# Design review of a minibinder against Acylphosphatase-1

The target was Acylphosphatase-1.

Target sequence: MAEGDTLVSVDYEIFGKVQGVFFRKYTQAEGKKLGLVGWVQNTDRGTVQGQLQGPVSKVRFMQQWLETRGSPKSHIDRANFNNEKVIANLDYSDFQIVK

Starting binder sequence: MNERDKEELRKEIVKLPEEDAEDLLYLLKYGDVQEVEEGMEAFLEFAKEHGGKPKHVAIARRLLKRAREIKRAEQ

A model of the two together, with the target as the first chain:
Amino acid sequence: MAEGDTLVSVDYEIFGKVQGVFFRKYTQAEGKKLGLVGWVQNTDRGTVQGQLQGPVSKVRFMQQWLETRGSPKSHIDRANFNNEKVIANLDYSDFQIVK
Amino acid sequence: MNERDKEELRKEIVKLPEEDAEDLLYLLKYGDVQEVEEGMEAFLEFAKEHGGKPKHVAIARRLLKRAREIKRAEQ
């Protein structure tokens, strides 16, 4: 797939019952499984935010996961995705949980 | 959940890696006993699925067992 070679970066924020349910740990695990890099963080607003980078086809799978699945005990009300852009190089070497 | 029960759980939670402890301490501060039990169940399942160290899995099992006992006592 030609688009599978294209690298993209996208920011996200996930709303719902997403803190205290290991959402960040599951997000990190899923991102690594898909070969994505980026980060995930709890906010003072009670949401989870971060950035995804990698092949566009894998980013789309991760967006779907963030929007509809999440961690087993989470409840996702909505997911916002912003600042999508094509990138030449990955900005991270791993998928990290940020404080 | 009363403060004595929370302190008992907290003593075990702080033995875990900071990232795991953070989510569980959040649950103790803001969650009811049902949410605490669910969070501890999710942690145990994650640790088992993703190769958690035996000592951390053991802590998770103790936490879940204790949370279930506390929930049962409050019903």
């Amino acid at each position: 797939m030609a688009e599978g070679d294209t690298l993209v970066s996208v920011d996200y924020e996930i709303f719902g019952k997403v803190q205290g349910v290991f959402f960040r740990k599951y997000t990190q695990a899923e991102g690594k499984k898909l070969g994505l890099v980026g980060w995930v963080q709890n906010t003072d607003r009670g949401t989870v935010q971060g950035q995804l980078q990698g092949p566009v086809s894998k980013v789309r799978f991760m967006q779907q996961w963030l929007e509809t699945r999440g961690s087993p005990k989470s409840h996702i009300d909505r997911a916002n995705f912003n600042n999508e852009k094509v990138i030449a190089n990955l900005d991270y070497s791993d998928f990290q949980i940020v404080k | 959940m009363n403060e004595r029960d929370k302190e008992e759980l907290r003593k075990e939670i702080v033995k875990l890696p900071e990232e795991d402890a953070e989510d569980l301490l959040y649950l103790l501060k803001y969650g009811d006993v049902q949410e605490v039990e669910e969070g501890m169940e999710a942690f145990l399942e994650f640790a088992k699925e993703h190769g958690g160290k035996p000592k951390h899995v053991a802590i998770a099992r103790r936490l879940l067992k204790r949370a279930r006992e506390i929930k049962r006592a409050e019903q």

All structures and binding outcomes described here came from computation, and none was measured.

## Acidic residues of helices 2 and 3

The first variant combined two substitutions in binder helix 2, E to K at position 19 and D to L at position 23. Together they made predicted binding far weaker than that of the starting design, which remained the reference, the best design so far and the basis for the next variant. Binder E19 had formed a salt bridge with target K25. Binder D23 had rested against target G20 and F22, hydrogen-bonded to the F22 backbone and paired with R24. The variant could not be placed reliably on the target. Removing two acids from a basic patch was a plausible cause, although the cost could not be divided between them.

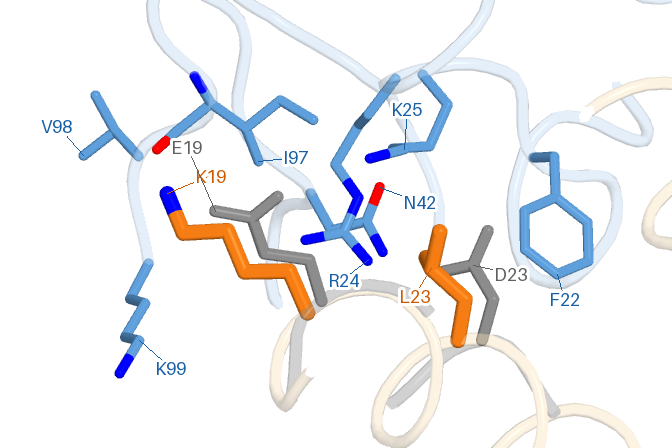
E to K at position 19 and D to L at position 23, overlaid on the earlier pose near target F22, R24, K25 and K99, with old side chains gray, new ones orange and target residues blue. Throughout, dashed lines are the polar contacts of just the one model drawn; some don't hold up in repeat predictions, and the text doesn't count them.

With E to V at position 35, in helix 3, predicted affinity was diminished versus the reference. Binder E35 had made a salt bridge with target K17, which a short, uncharged valine could not supply. No dependable bound structure emerged, suggesting that this charge pair helped to position the helix, and E35 was kept.

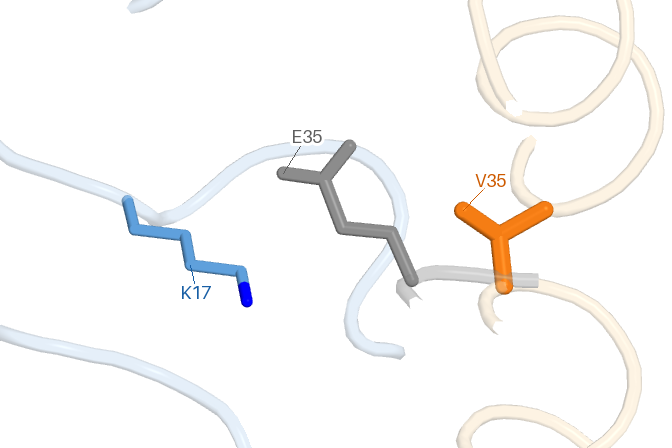
E to V at binder position 35, with target K17.

## Side chains around the target's Q19 to F22 loop

Introduced together, Y to F at position 26 and F to Y at position 43 compromised the modelled affinity. In the reference, binder Y26 on helix 2 lay against target Q19 and G20, while binder F43 on helix 3 met target F22. The variant removed a hydroxyl from one ring and added one to the other. Its binding mode was uncertain, so the contacts could not show which change mattered, and neither was carried forward.

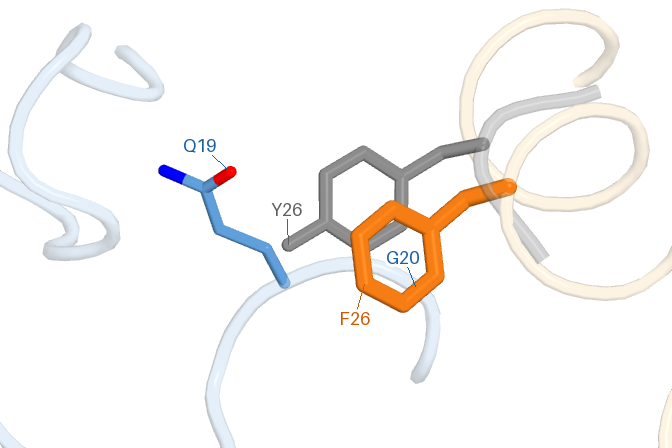
Y to F at binder position 26, with target Q19 and G20.

Taken alone, F to Y at position 43 was predicted to come out about level with the reference. The tyrosine met target F22 as the phenylalanine had, and the reference kept F43. Since the added hydroxyl was tolerated, the preceding loss probably came from the phenylalanine at binder position 26 or from the combination.

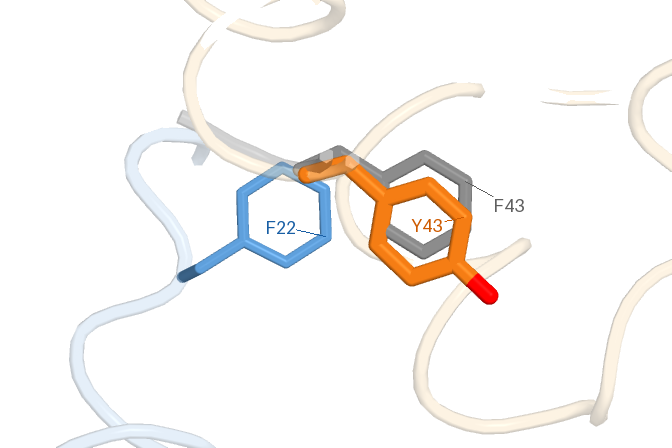
F to Y at binder position 43, with target F22.

The next change was A to V at position 42, and the binder's computed hold on the target became far tighter. From helix 3, the alanine had only grazed target F22, Y26 and K73. Valine packed against all of them and also reached target P72. Its extra methyl groups appeared to fill a gap between the target's aromatic rings and the loop carrying P72, burying nonpolar surface on both sides. This variant became the reference.

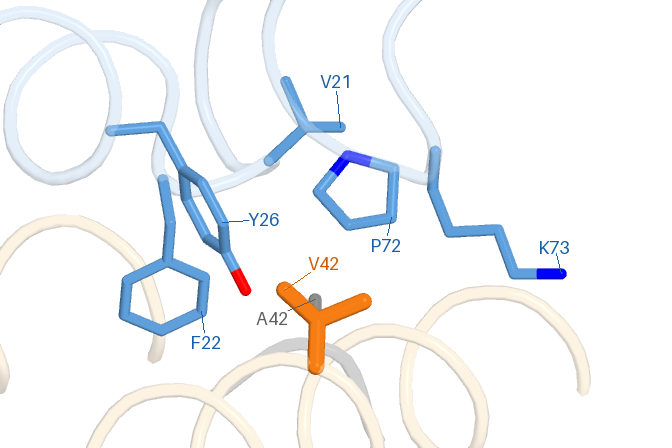
A to V at binder position 42, among target V21, F22, Y26, P72 and K73.

With Y to D at position 26 and H to W at position 50 in place, predicted binding fell sharply. Binder Y26 had covered target Q19 and G20, and binder H50, in helix 3, had touched target A29. The variant yielded no trustworthy complex and was set aside. Either a charge against the loop or a bulky ring beside target A29 could have been responsible.

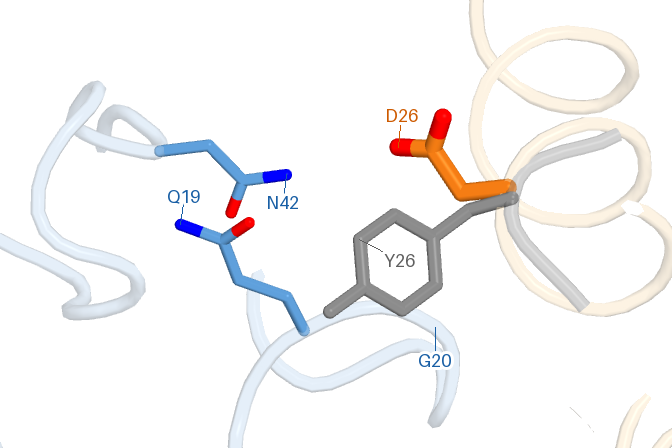
Y to D at binder position 26, overlaid on the earlier pose near target Q19, G20 and N42.

A single substitution, Y to N at position 26, made modelled binding far weaker. Again the binder's placement was unresolved, and the tyrosine stayed. A short polar side chain probably could not replace the ring's packing against target Q19 and G20, an explanation that would also fit the aspartate variant.

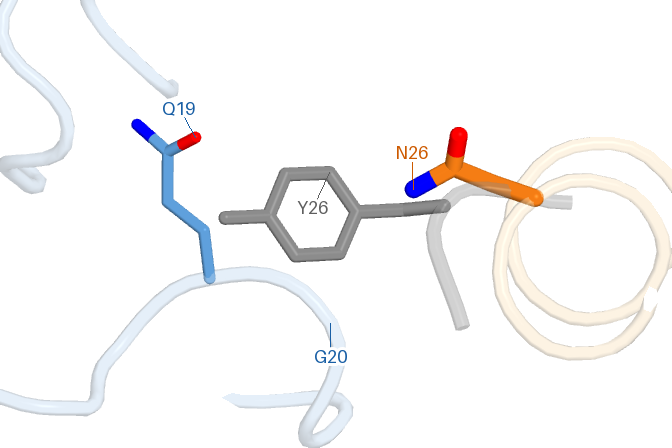
Y to N at binder position 26, with target Q19 and G20.

## Helix 2 and the adjoining binder loop

For E to D at position 19 combined with D to N at position 32, predicted affinity improved over the reference. Binder E19 had been lying against target K25, whereas the shorter D19 lay against target I97. Position 32, in a binder loop, made no lasting target contact in either form. Elsewhere, binder E22 gained packing and a salt bridge with target K99, and binder E38 lost its contact with target K73. The rearranged acids of helix 2 may have explained the gain, but neither substitution was examined alone. Both entered the new reference.

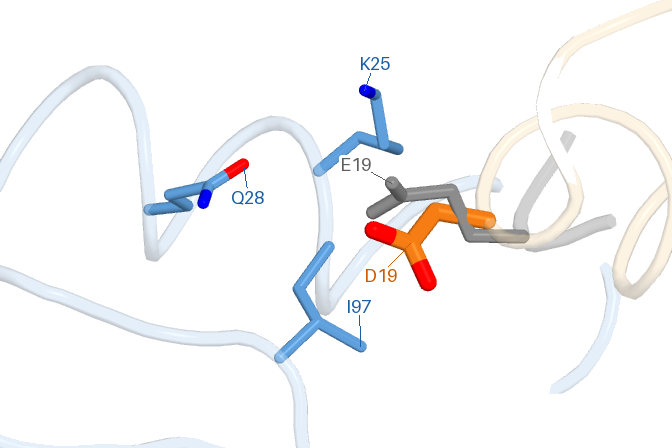
E to D at binder position 19, with target K25, Q28 and I97.

Introduced into this binder, Y to L at position 26 left the computed affinity roughly conserved. Leucine kept the contact with target G20 but not with Q19. Binder D23 shifted its backbone hydrogen bond from target F22 to G20, binder E38 regained target K73, and binder E22 lost target K99. An aromatic ring thus seemed dispensable when leucine covered the glycine, though nonpolar character alone would not explain the earlier variant with phenylalanine here. The reference was unchanged.

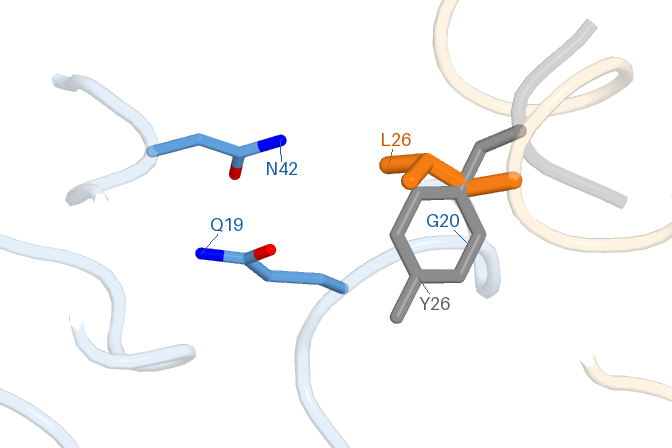
Y to L at binder position 26, with target Q19, G20 and N42.

If tested, L to R at position 24 was expected to finish far behind the reference. Binder L24 had packed against target F22, while arginine found no stable partner on the target. Binder D20 gained contacts with target F22 and K25, and binder E38 paired with target K17, but helix 2 lost packing against target I97 and K99. A long, charged side chain was probably a poor substitute for leucine in the nonpolar surroundings of the F22 ring. L24 was retained.

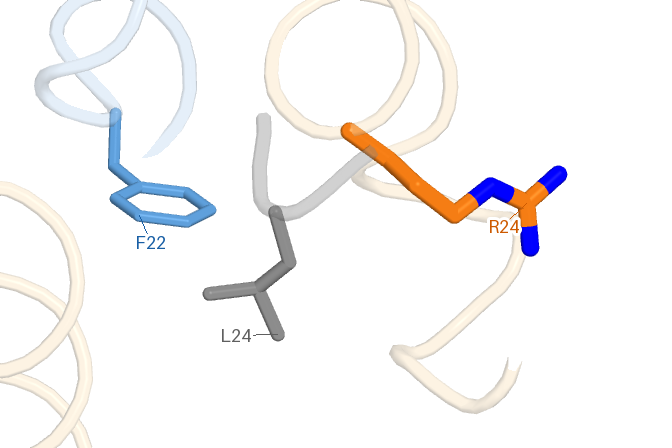
L to R at binder position 24, with target F22.

## Nonpolar positions in and beyond the central patch

The change from V to I at position 42 loosened the binder's predicted hold. Isoleucine still met target F22, Y26 and K73 but lost P72, and binder E22 parted from target K99. Read alongside the alanine result, this suggested a space of limited size, which alanine underfilled and isoleucine fitted less neatly. Valine stayed.

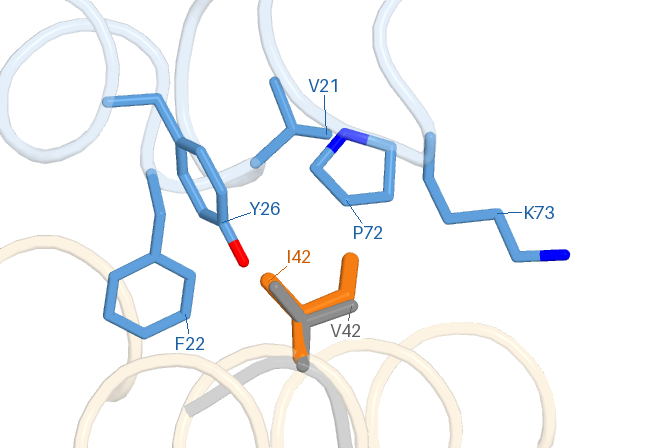
V to I at binder position 42, among target V21, F22, Y26, P72 and K73.

With A to E at position 58 in place, modelled binding stayed about level. This helix 4 position had no persistent contact with the target before or after, which probably explained why a new charge mattered so little. The substitution was not adopted.

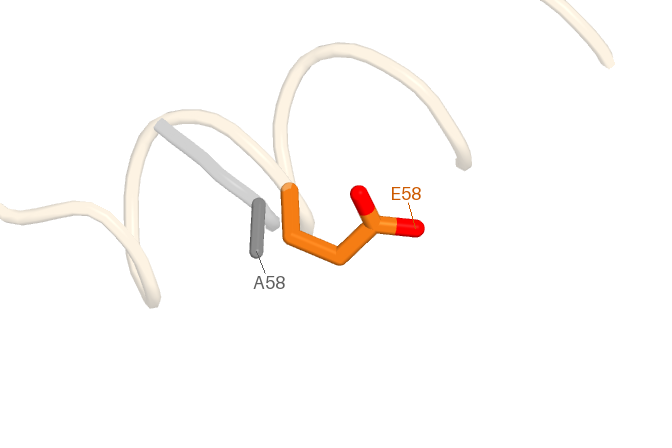
A to E at binder position 58, with no target residue near enough to be drawn.

Substituting L to F at position 27, in helix 2, made predicted binding far weaker. Leucine had rested on target G20, and phenylalanine reached both G20 and V21. Binder D19 and D20 also picked up contacts with target K99 and K25, respectively. However, binder V42 lost target Y26, and binder E22 no longer packed against K99. The larger ring may have propped the binder away from its fit around position 42, a cost that new contacts did not offset. The reference kept L27.

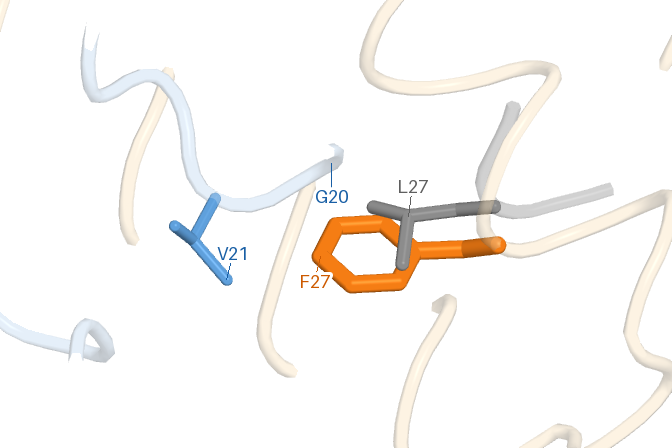
L to F at binder position 27, with target G20 and V21.

After F to M at position 46, in helix 3, computed affinity was diminished relative to the reference. The phenylalanine had spanned K25, Y26 and A29 on the target's helix. Methionine kept K25 and Y26 but touched F22 instead of A29. Binder D23 also moved its hydrogen bond from the backbone of target F22 to G20, and binder E22 lost packing with target K99. A broad, rigid ring probably covered this helical surface better than a flexible chain, and F46 was retained.

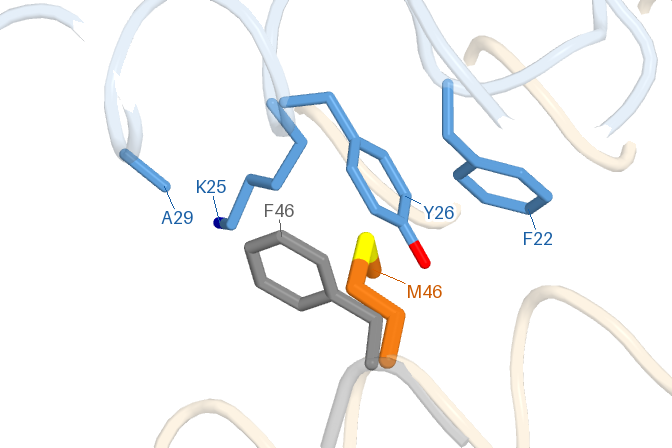
F to M at binder position 46, with target F22, K25, Y26 and A29.

Introduced into helix 3, G to Q at position 39 gave an improved predicted affinity. Glycine had scarcely reached target F22, whereas glutamine lay against both V21 and F22. Binder D19 gained a backbone hydrogen bond and a salt bridge with target R24, and binder D20 gained contact with F22, while binder E22 lost target K99. The new side chain probably filled unused space, and replacing a flexible glycine may also have steadied the helix. This variant became the reference.

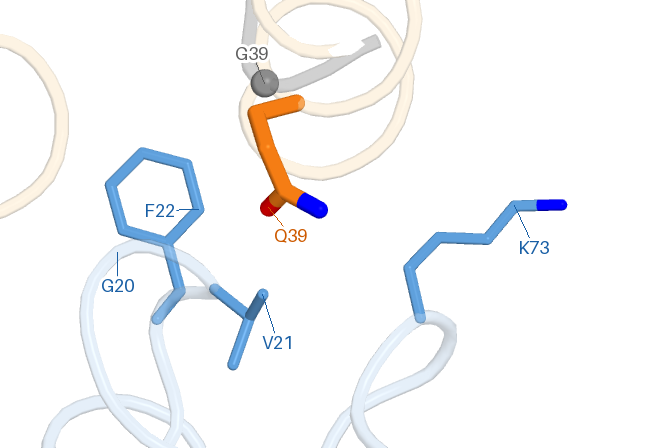
G to Q at binder position 39, with target G20, V21, F22 and K73.

## The charged edge near target R24

A variant with D to N at position 19 and E to D at position 22 was expected to come out about level with the reference. Binder N19 kept the backbone hydrogen bond with target R24 and the contact with I97 but, being neutral, lost the salt bridge. Binder position 22 switched its salt bridge from target R24 to K99, and binder D23 lost its hydrogen bond to the backbone of target F22. This edge seemed able to trade one charge pairing for another. Neither substitution was carried forward.

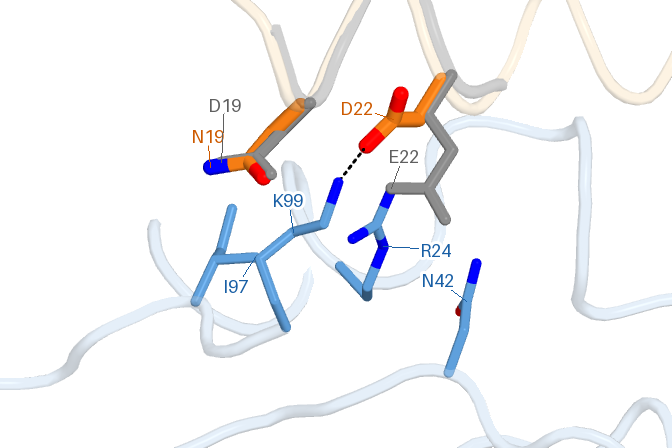
D to N at binder position 19 and E to D at position 22, with target R24, N42, I97 and K99.

## The interface as a whole

The best design overall carried E to D at position 19, D to N at position 32, G to Q at position 39 and A to V at position 42. It was predicted to bind far better than the starting design, and its interface was modelled with confidence.

Final binder sequence: MNERDKEELRKEIVKLPEDDAEDLLYLLKYGNVQEVEEQMEVFLEFAKEHGGKPKHVAIARRLLKRAREIKRAEQ

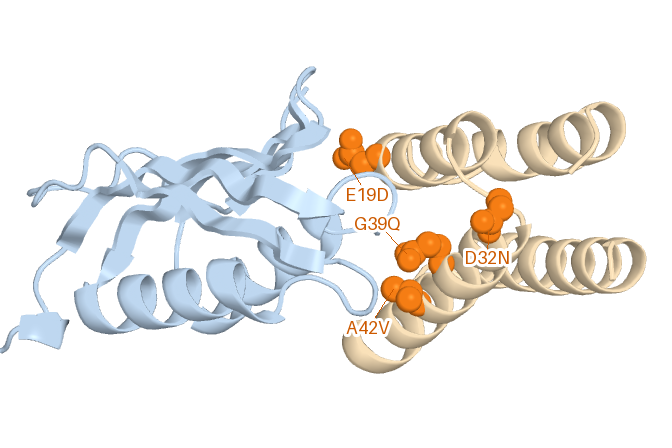
The final complex, with the target pale blue, the binder pale orange and the side chains that differ from the start shown as orange spheres.

The predictions favored a closely fitted, largely nonpolar surround for target F22, built from binder L24, Q39, V42 and an aromatic residue at position 43, either F or Y. Size mattered: valine was preferred to both alanine and isoleucine at position 42, and glutamine to glycine at position 39. On either side, they favored binder F46 against the target's helix, and binder L27 with Y or L at position 26 over target G20.

Around that center, the predictions favored acids facing the target's basic residues. Binder E35 paired with target K17, D20 with K25, and D23 with R24 and the loop backbone, although only E35 among these was varied alone. Binder positions 19 and 22 tolerated conservative polar changes. The substitutions to avoid were arginine at position 24, short polar residues at 26, a bulky ring at 27, methionine at 46, a nonpolar replacement for the acid at 35, and the joint loss of the acids at 19 and 23.